# A two-helix minibinder against a Bypass of forespore C domain protein

The surface covered by this binder combined an acidic helix, neighbouring strands and loops with exposed nonpolar side chains, and a second helical patch. It belonged to the Bypass of forespore C C-terminal domain-containing protein from Lachnospiraceae. All structures and binding effects described here were computed, and none was measured.

Target sequence: MRFVKRVSLFFIMPMGMYALGFYSHMKLEEEFYPGKFRQMEIEEKSSAAEGEPQVIPTALEEEQVISADTQYIIEEVDLQKGTSVETKWKTPDKYIGMNRQRFVKEMELYQQSPSLTDQELGFVSVEVVSFSKERVVIRKSYIFKELCTSFYLVNEKNYVVVYCDDLRTVYMNTNIMLDSLPDALKQEIIQNKYIATEEELYNFLESYSS

Starting binder, 68 residues: GESPEEKQRRRNRVDRKSFRELRRLRRQLKAAIAAGGSREASKALFRLRREYAEVLRRLQAFLAEAAQ

Binder helix 1 lay along the target's acidic helix, from E198 to E206. Binder helix 2 ran from the region of target E76 and F144, past L121, to the stretch from Y171 to N175. Each mutant was made from, and compared with, the best design so far, called the template.

## The target-facing side of helix 2

With R49L+L63V, the binder was predicted to grip the target far worse. Binder R49 had rested against target F144, and binder L63 against target N173, T174 and N175. The mutant could not be placed reliably on the target, so its contacts could not show which replacement was responsible.

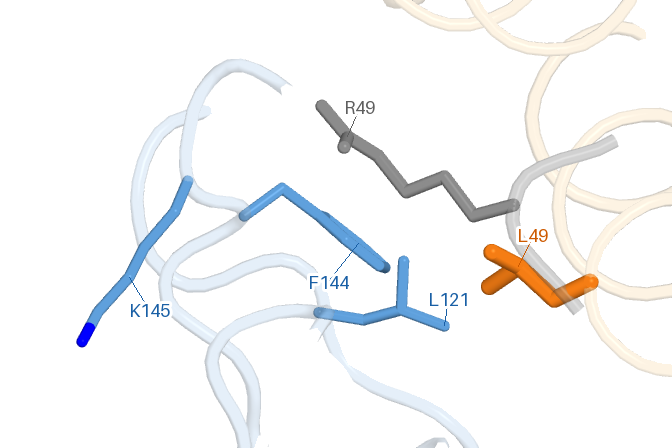
R49L beside target L121, F144 and K145, with the old side chain gray, the new one orange and target residues blue. The close-ups each come from a single predicted structure, whose polar contacts are dashed; some don't hold up in repeat predictions, and the text doesn't count them.

The variant with L63V alone outperformed the template in predicted binding. The shorter valine kept no stable hold on target N173, T174 or N175, so the contacts did not explain the gain. The result did point to R49L as the likely liability in the preceding pair. L63V was carried forward.

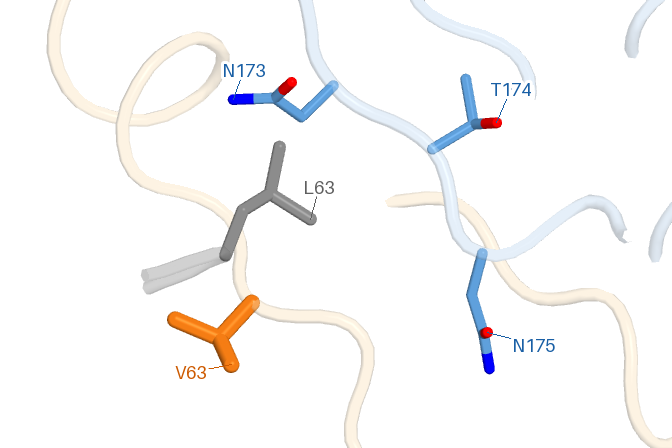
L63V beside target N173, T174 and N175.

For Y52F, the computed consequence for complex formation was a large loss. Either ring lay against target L147, but the binder shifted and its F19 left target M172. Removing one hydroxyl may thus have disturbed the seating of the other helix, although the local contacts offered no clear cause.

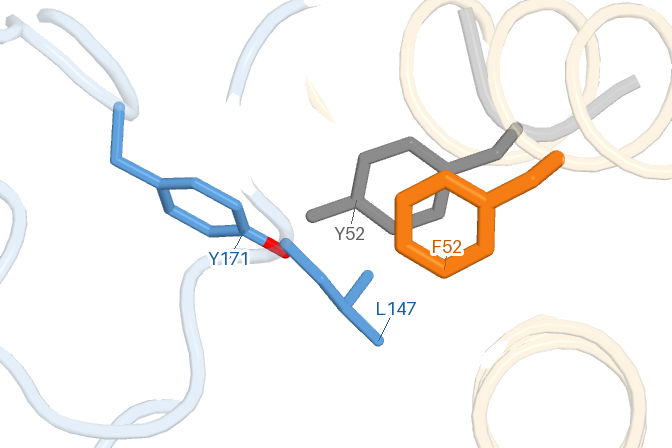
Y52F beside target L147 and Y171.

With F46Y, the modelled grip stayed about the same. Binder F46 had touched target E76, V77, D78, V85 and F144. Tyrosine kept E76 and F144 and added a hydrogen bond to E76, which perhaps offset the reduced packing. The template retained phenylalanine.

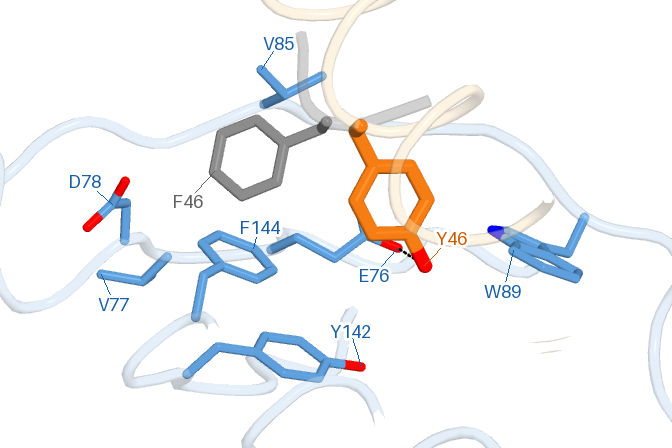
F46Y among target E76, V77, D78, V85 and F144.

## Helix 1 and the target's C-terminal end

The R9A variant underperformed the template in predicted binding. Neither side chain at this early position in helix 1 made a lasting target contact, leaving the loss unexplained. Long-range attraction between arginine and an acidic surface was one possibility.

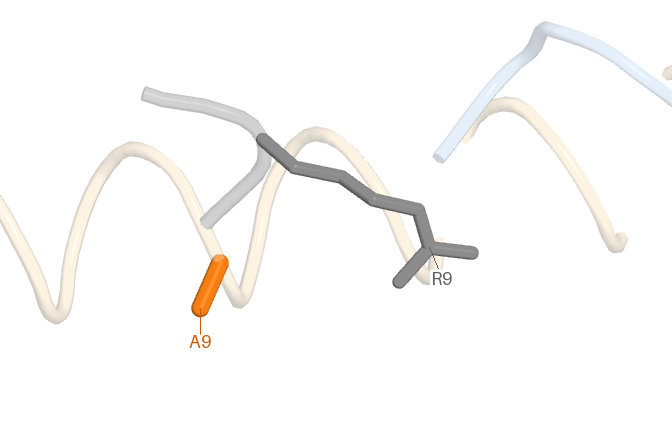
R9A, with the old binder laid onto the new pose and no target residue close enough to draw.

R10K+F19V brought a large loss in computed complex formation. Binder position 10 had no stable contact before or after. Binder F19, however, had nestled among target M172, Y202 and L205, whereas valine reached only L205, and the pose moved. Loss of the broad aromatic ring was the likelier cause, though neither replacement was tested alone.

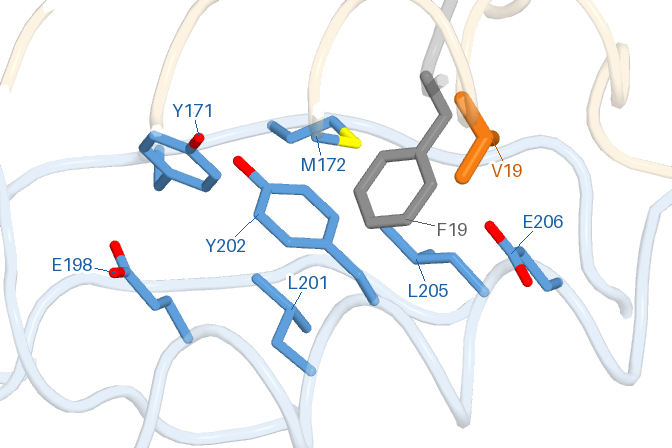
F19V among target residues including M172, Y202, L205 and E206.

With R16N+A66Q, the binder was expected to hold the target less well. Binder R16 had hydrogen-bonded to the backbone and side chain of target S209, while the shorter asparagine only grazed that region. Position 66, at the end of helix 2, brushed target N175 either way. The pose shifted and binder F19 lost target Y202, suggesting that arginine's reach had helped seat helix 1, although the pair left this uncertain.

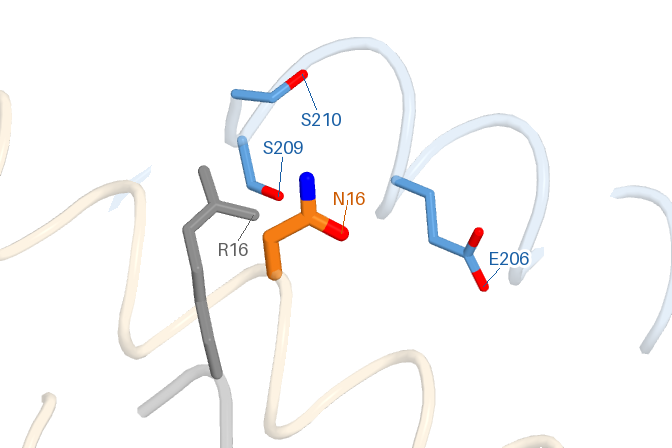
R16N near target E206, S209 and S210, with the old binder laid onto the new pose.

The R9V+R11F variant fell short of the template in modelled binding. Binder position 9 still lacked a partner, while F11 settled against target N175, which R11 had only skimmed. Binder Q8 and D15 also gained hydrogen bonds to the N175 backbone. These additions did not explain a loss, but the removal of R9 was shared with the earlier R9A mutant.

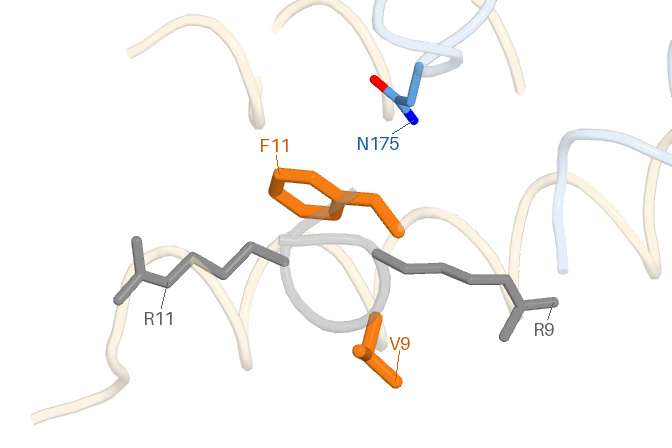
R9V+R11F with target N175, the old binder laid onto the new pose.

## Around target Y171 and M172

For R58A+L59Y, the predicted effect on complex formation was a gain. Position 58 on helix 2 had no stable target contact in either form, and Y59, like the leucine before it, leaned on target M172. The pose adjusted, bringing binder L56 onto M172 and binder R57 onto target T117, while binder R50 lost its links to target D118 and Y142. Aromatic rings often pair well with methionine, a plausible reason for the gain, but neither replacement was isolated. Both joined L63V in the template.

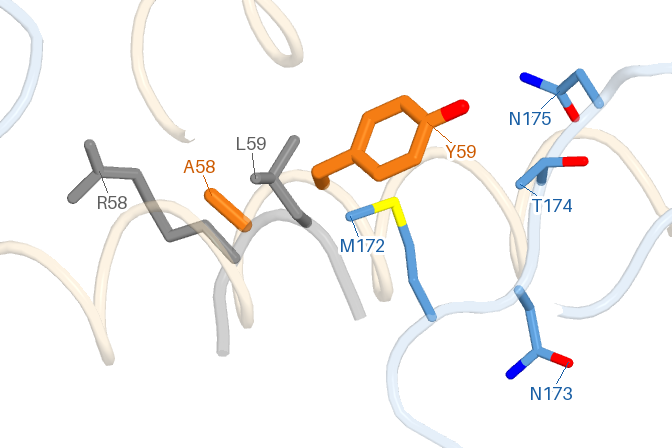
R58A+L59Y near target M172, N173, T174 and N175, with the old binder laid onto the new pose.

With Y52F on this new template, the predicted grip was about the same. Tyrosine had touched target L147 and hydrogen-bonded to target Y171, whereas phenylalanine simply lay against Y171. In the shifted pose, binder R50 regained target D118 and Y142, while binder F19 lost target Y202. The earlier cost of this replacement therefore seemed to depend on the surrounding sequence. Y52 stayed.

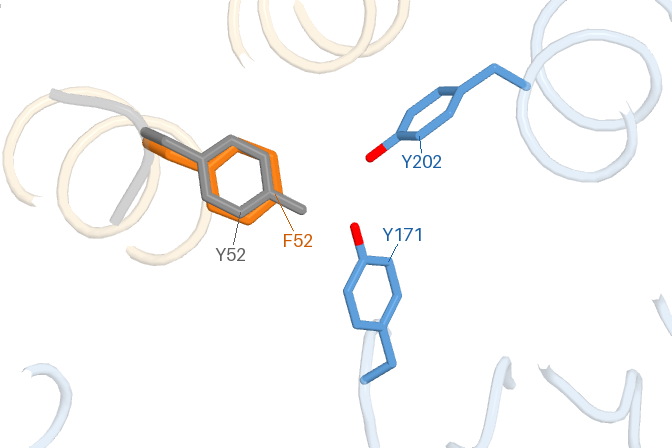
Y52F near target Y171 and Y202, with the old binder laid onto the new pose.

## Acidic patches and the rim of the interface

The R27K variant paralleled the template in computed binding. On helix 1, arginine had formed a salt bridge with target E199, while lysine made only glancing contact with target E198. That bridge appeared dispensable, at least with the positive charge preserved.

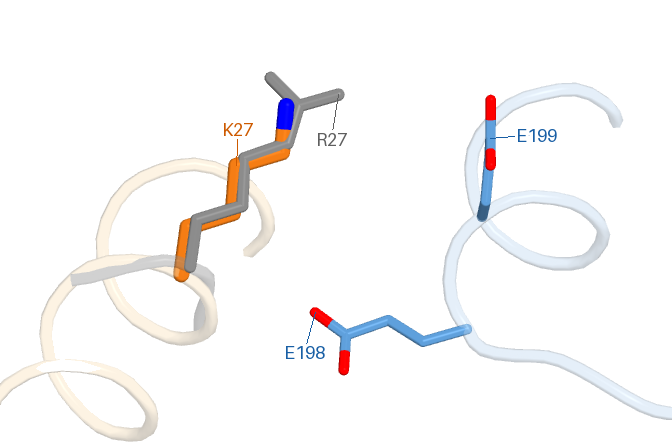
R27K beside target E198 and E199.

F46H made little difference to predicted complex formation. Histidine kept the contacts with target E76 and F144, reached target V85 and hydrogen-bonded to E76 as the pose moved. Together with F46Y, this suggested that the site accepted flat rings of differing polarity.

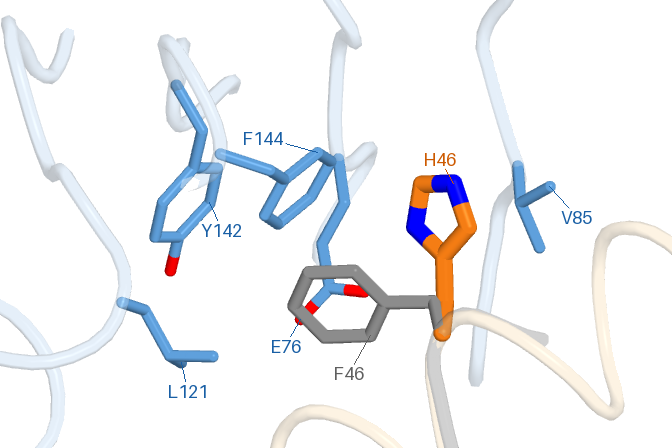
F46H among target E76, V85, L121, Y142 and F144.

With Q28I, the binder was modelled to hold on about as well as before. Neither residue at this helix 1 position engaged the target steadily, which probably explained the tolerance. The pose shifted and binder R50 gained a hydrogen bond to target Y142, without evident benefit.

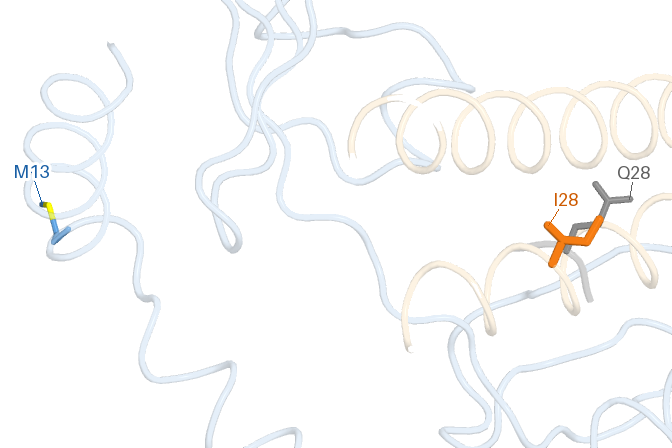
Q28I near target M13.

The E51F+F62Q variant fell far below the template in predicted binding. On helix 2, E51 had lacked a stable partner, and its replacement just grazed target Y33. Binder Q62 hydrogen-bonded to target N175, which F62 had only brushed. The binder shifted, and its N12, R20 and R26 lost their respective links to target S209, E206 and the C148 backbone. Unseating helix 1 may have contributed, although some of those links had also vanished in the tolerated Y52F mutant.

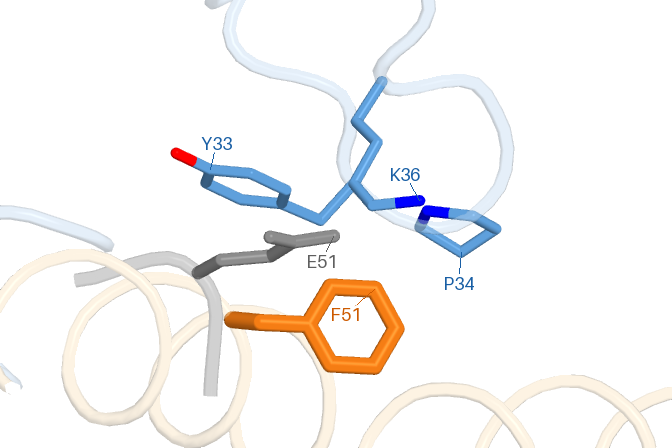
E51F near target Y33, P34 and K36, with the old binder laid onto the new pose.

E21K+A41G left computed complex formation essentially unchanged. Neither position, on helix 1 and helix 2 respectively, held a target contact before or after. The charge reversal and the flexible glycine were tolerated together, even though binder L56 left target M172 and binder R57 left target T117.

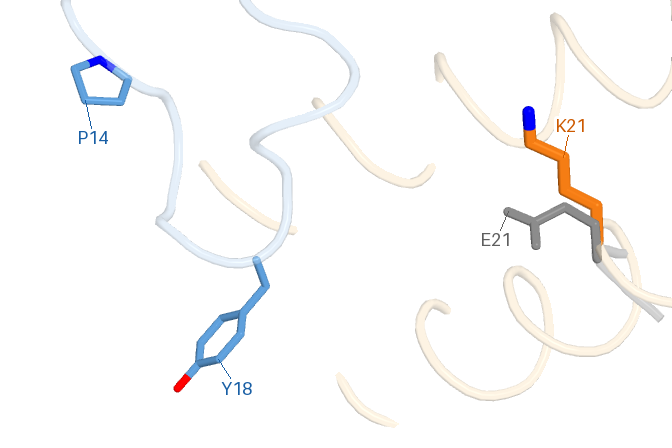
E21K near target P14 and Y18.

With Q28K+A53L, the expected grip was about the same. Binder position 28 remained without a partner. On helix 2, A53 had touched target L121, and the longer leucine also reached target E120, which formed a salt bridge with binder R57 in the shifted pose. There seemed to be room for a larger side chain but little reward for it.

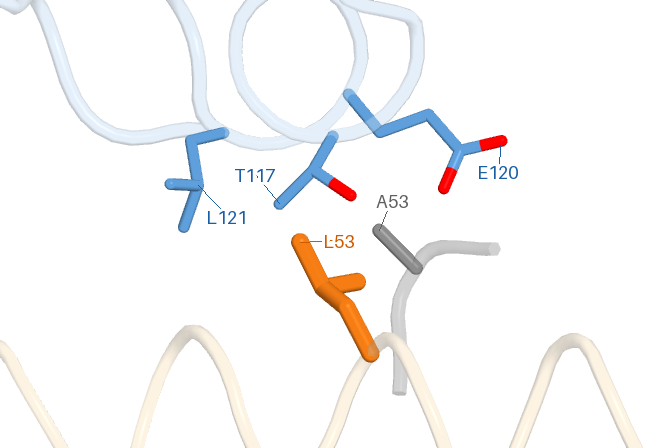
A53L beside target T117, E120 and L121.

The R24I variant roughly matched the template in predicted binding. Neither side chain at this helix 1 position made a persistent contact. As the pose moved, binder R20 lost its salt bridge to target E206 and binder R50 regained target D118 and Y142, perhaps an even trade. The template was unchanged.

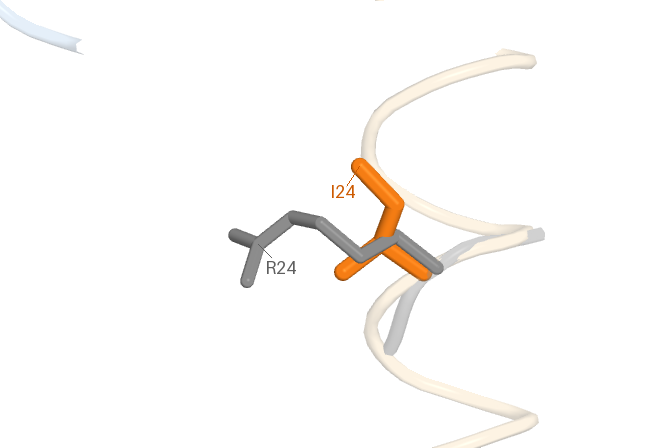
R24I, with the old binder laid onto the new pose and no target residue close enough to draw.

## The end of helix 2 and target N173 to N175

For V63N, the modelled consequence for complex formation was a loss. In this template, valine rested against target N173, T174 and N175. Asparagine kept T174 and hydrogen-bonded to the N173 backbone and to N175, but the binder shifted, losing contacts that included its L56 with target M172. An amide must shed water to enter an interface, and the new bonds may not have repaid that cost.

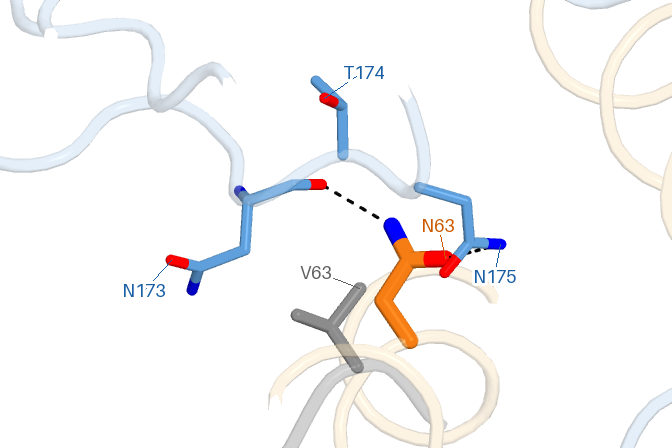
V63N beside target N173, T174 and N175.

## The interface as a whole

The best design carried R58A+L59Y+L63V. It was predicted to bind far better than the starting binder, and its interface was modelled with confidence.

Final binder sequence: GESPEEKQRRRNRVDRKSFRELRRLRRQLKAAIAAGGSREASKALFRLRREYAEVLRAYQAFVAEAAQ

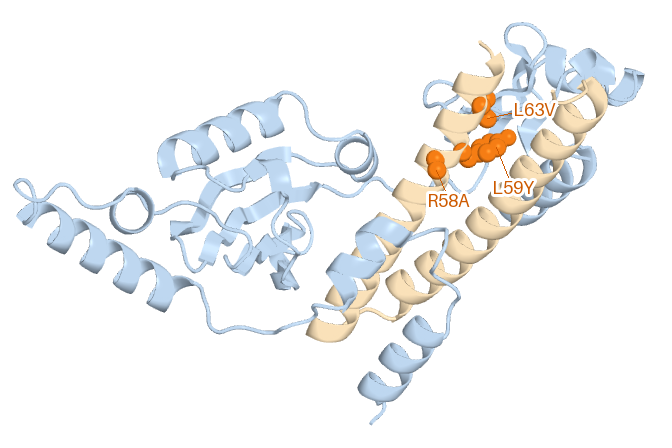
The whole final complex, with the target pale blue, the binder pale orange and the side chains that differ from the start as orange spheres.

On helix 1, the predictions favored a large aromatic residue flanked by long, positively charged side chains. Binder F19 spanned target M172, Y202 and L205. Binder R20, R23, R26 and K30 paired with the acidic patch of target E198, E199 and E206, while binder R16 reached target S209.

On helix 2, they favored a ring at position 46 against target E76 and F144, with binder R49 also beside F144. Tyrosine was the safer choice at position 52, next to target L147 and Y171. Binder L56, Y59 and Q60 gathered around target M172, with Y59 supported only in combination with A58. At position 63, small, nonpolar valine fared better than leucine or asparagine.

The predictions argued against removing binder R9 and, less directly because the evidence came from pairs, against shortening R16 or F19 or introducing R49L or E51F+F62Q. Binder positions 21, 24, 27, 28, 41 and 53 tolerated the replacements tried. Added hydrogen bonds alone were a poor guide to predicted binding, so each replacement was best judged together with its effect on the seating of both helices.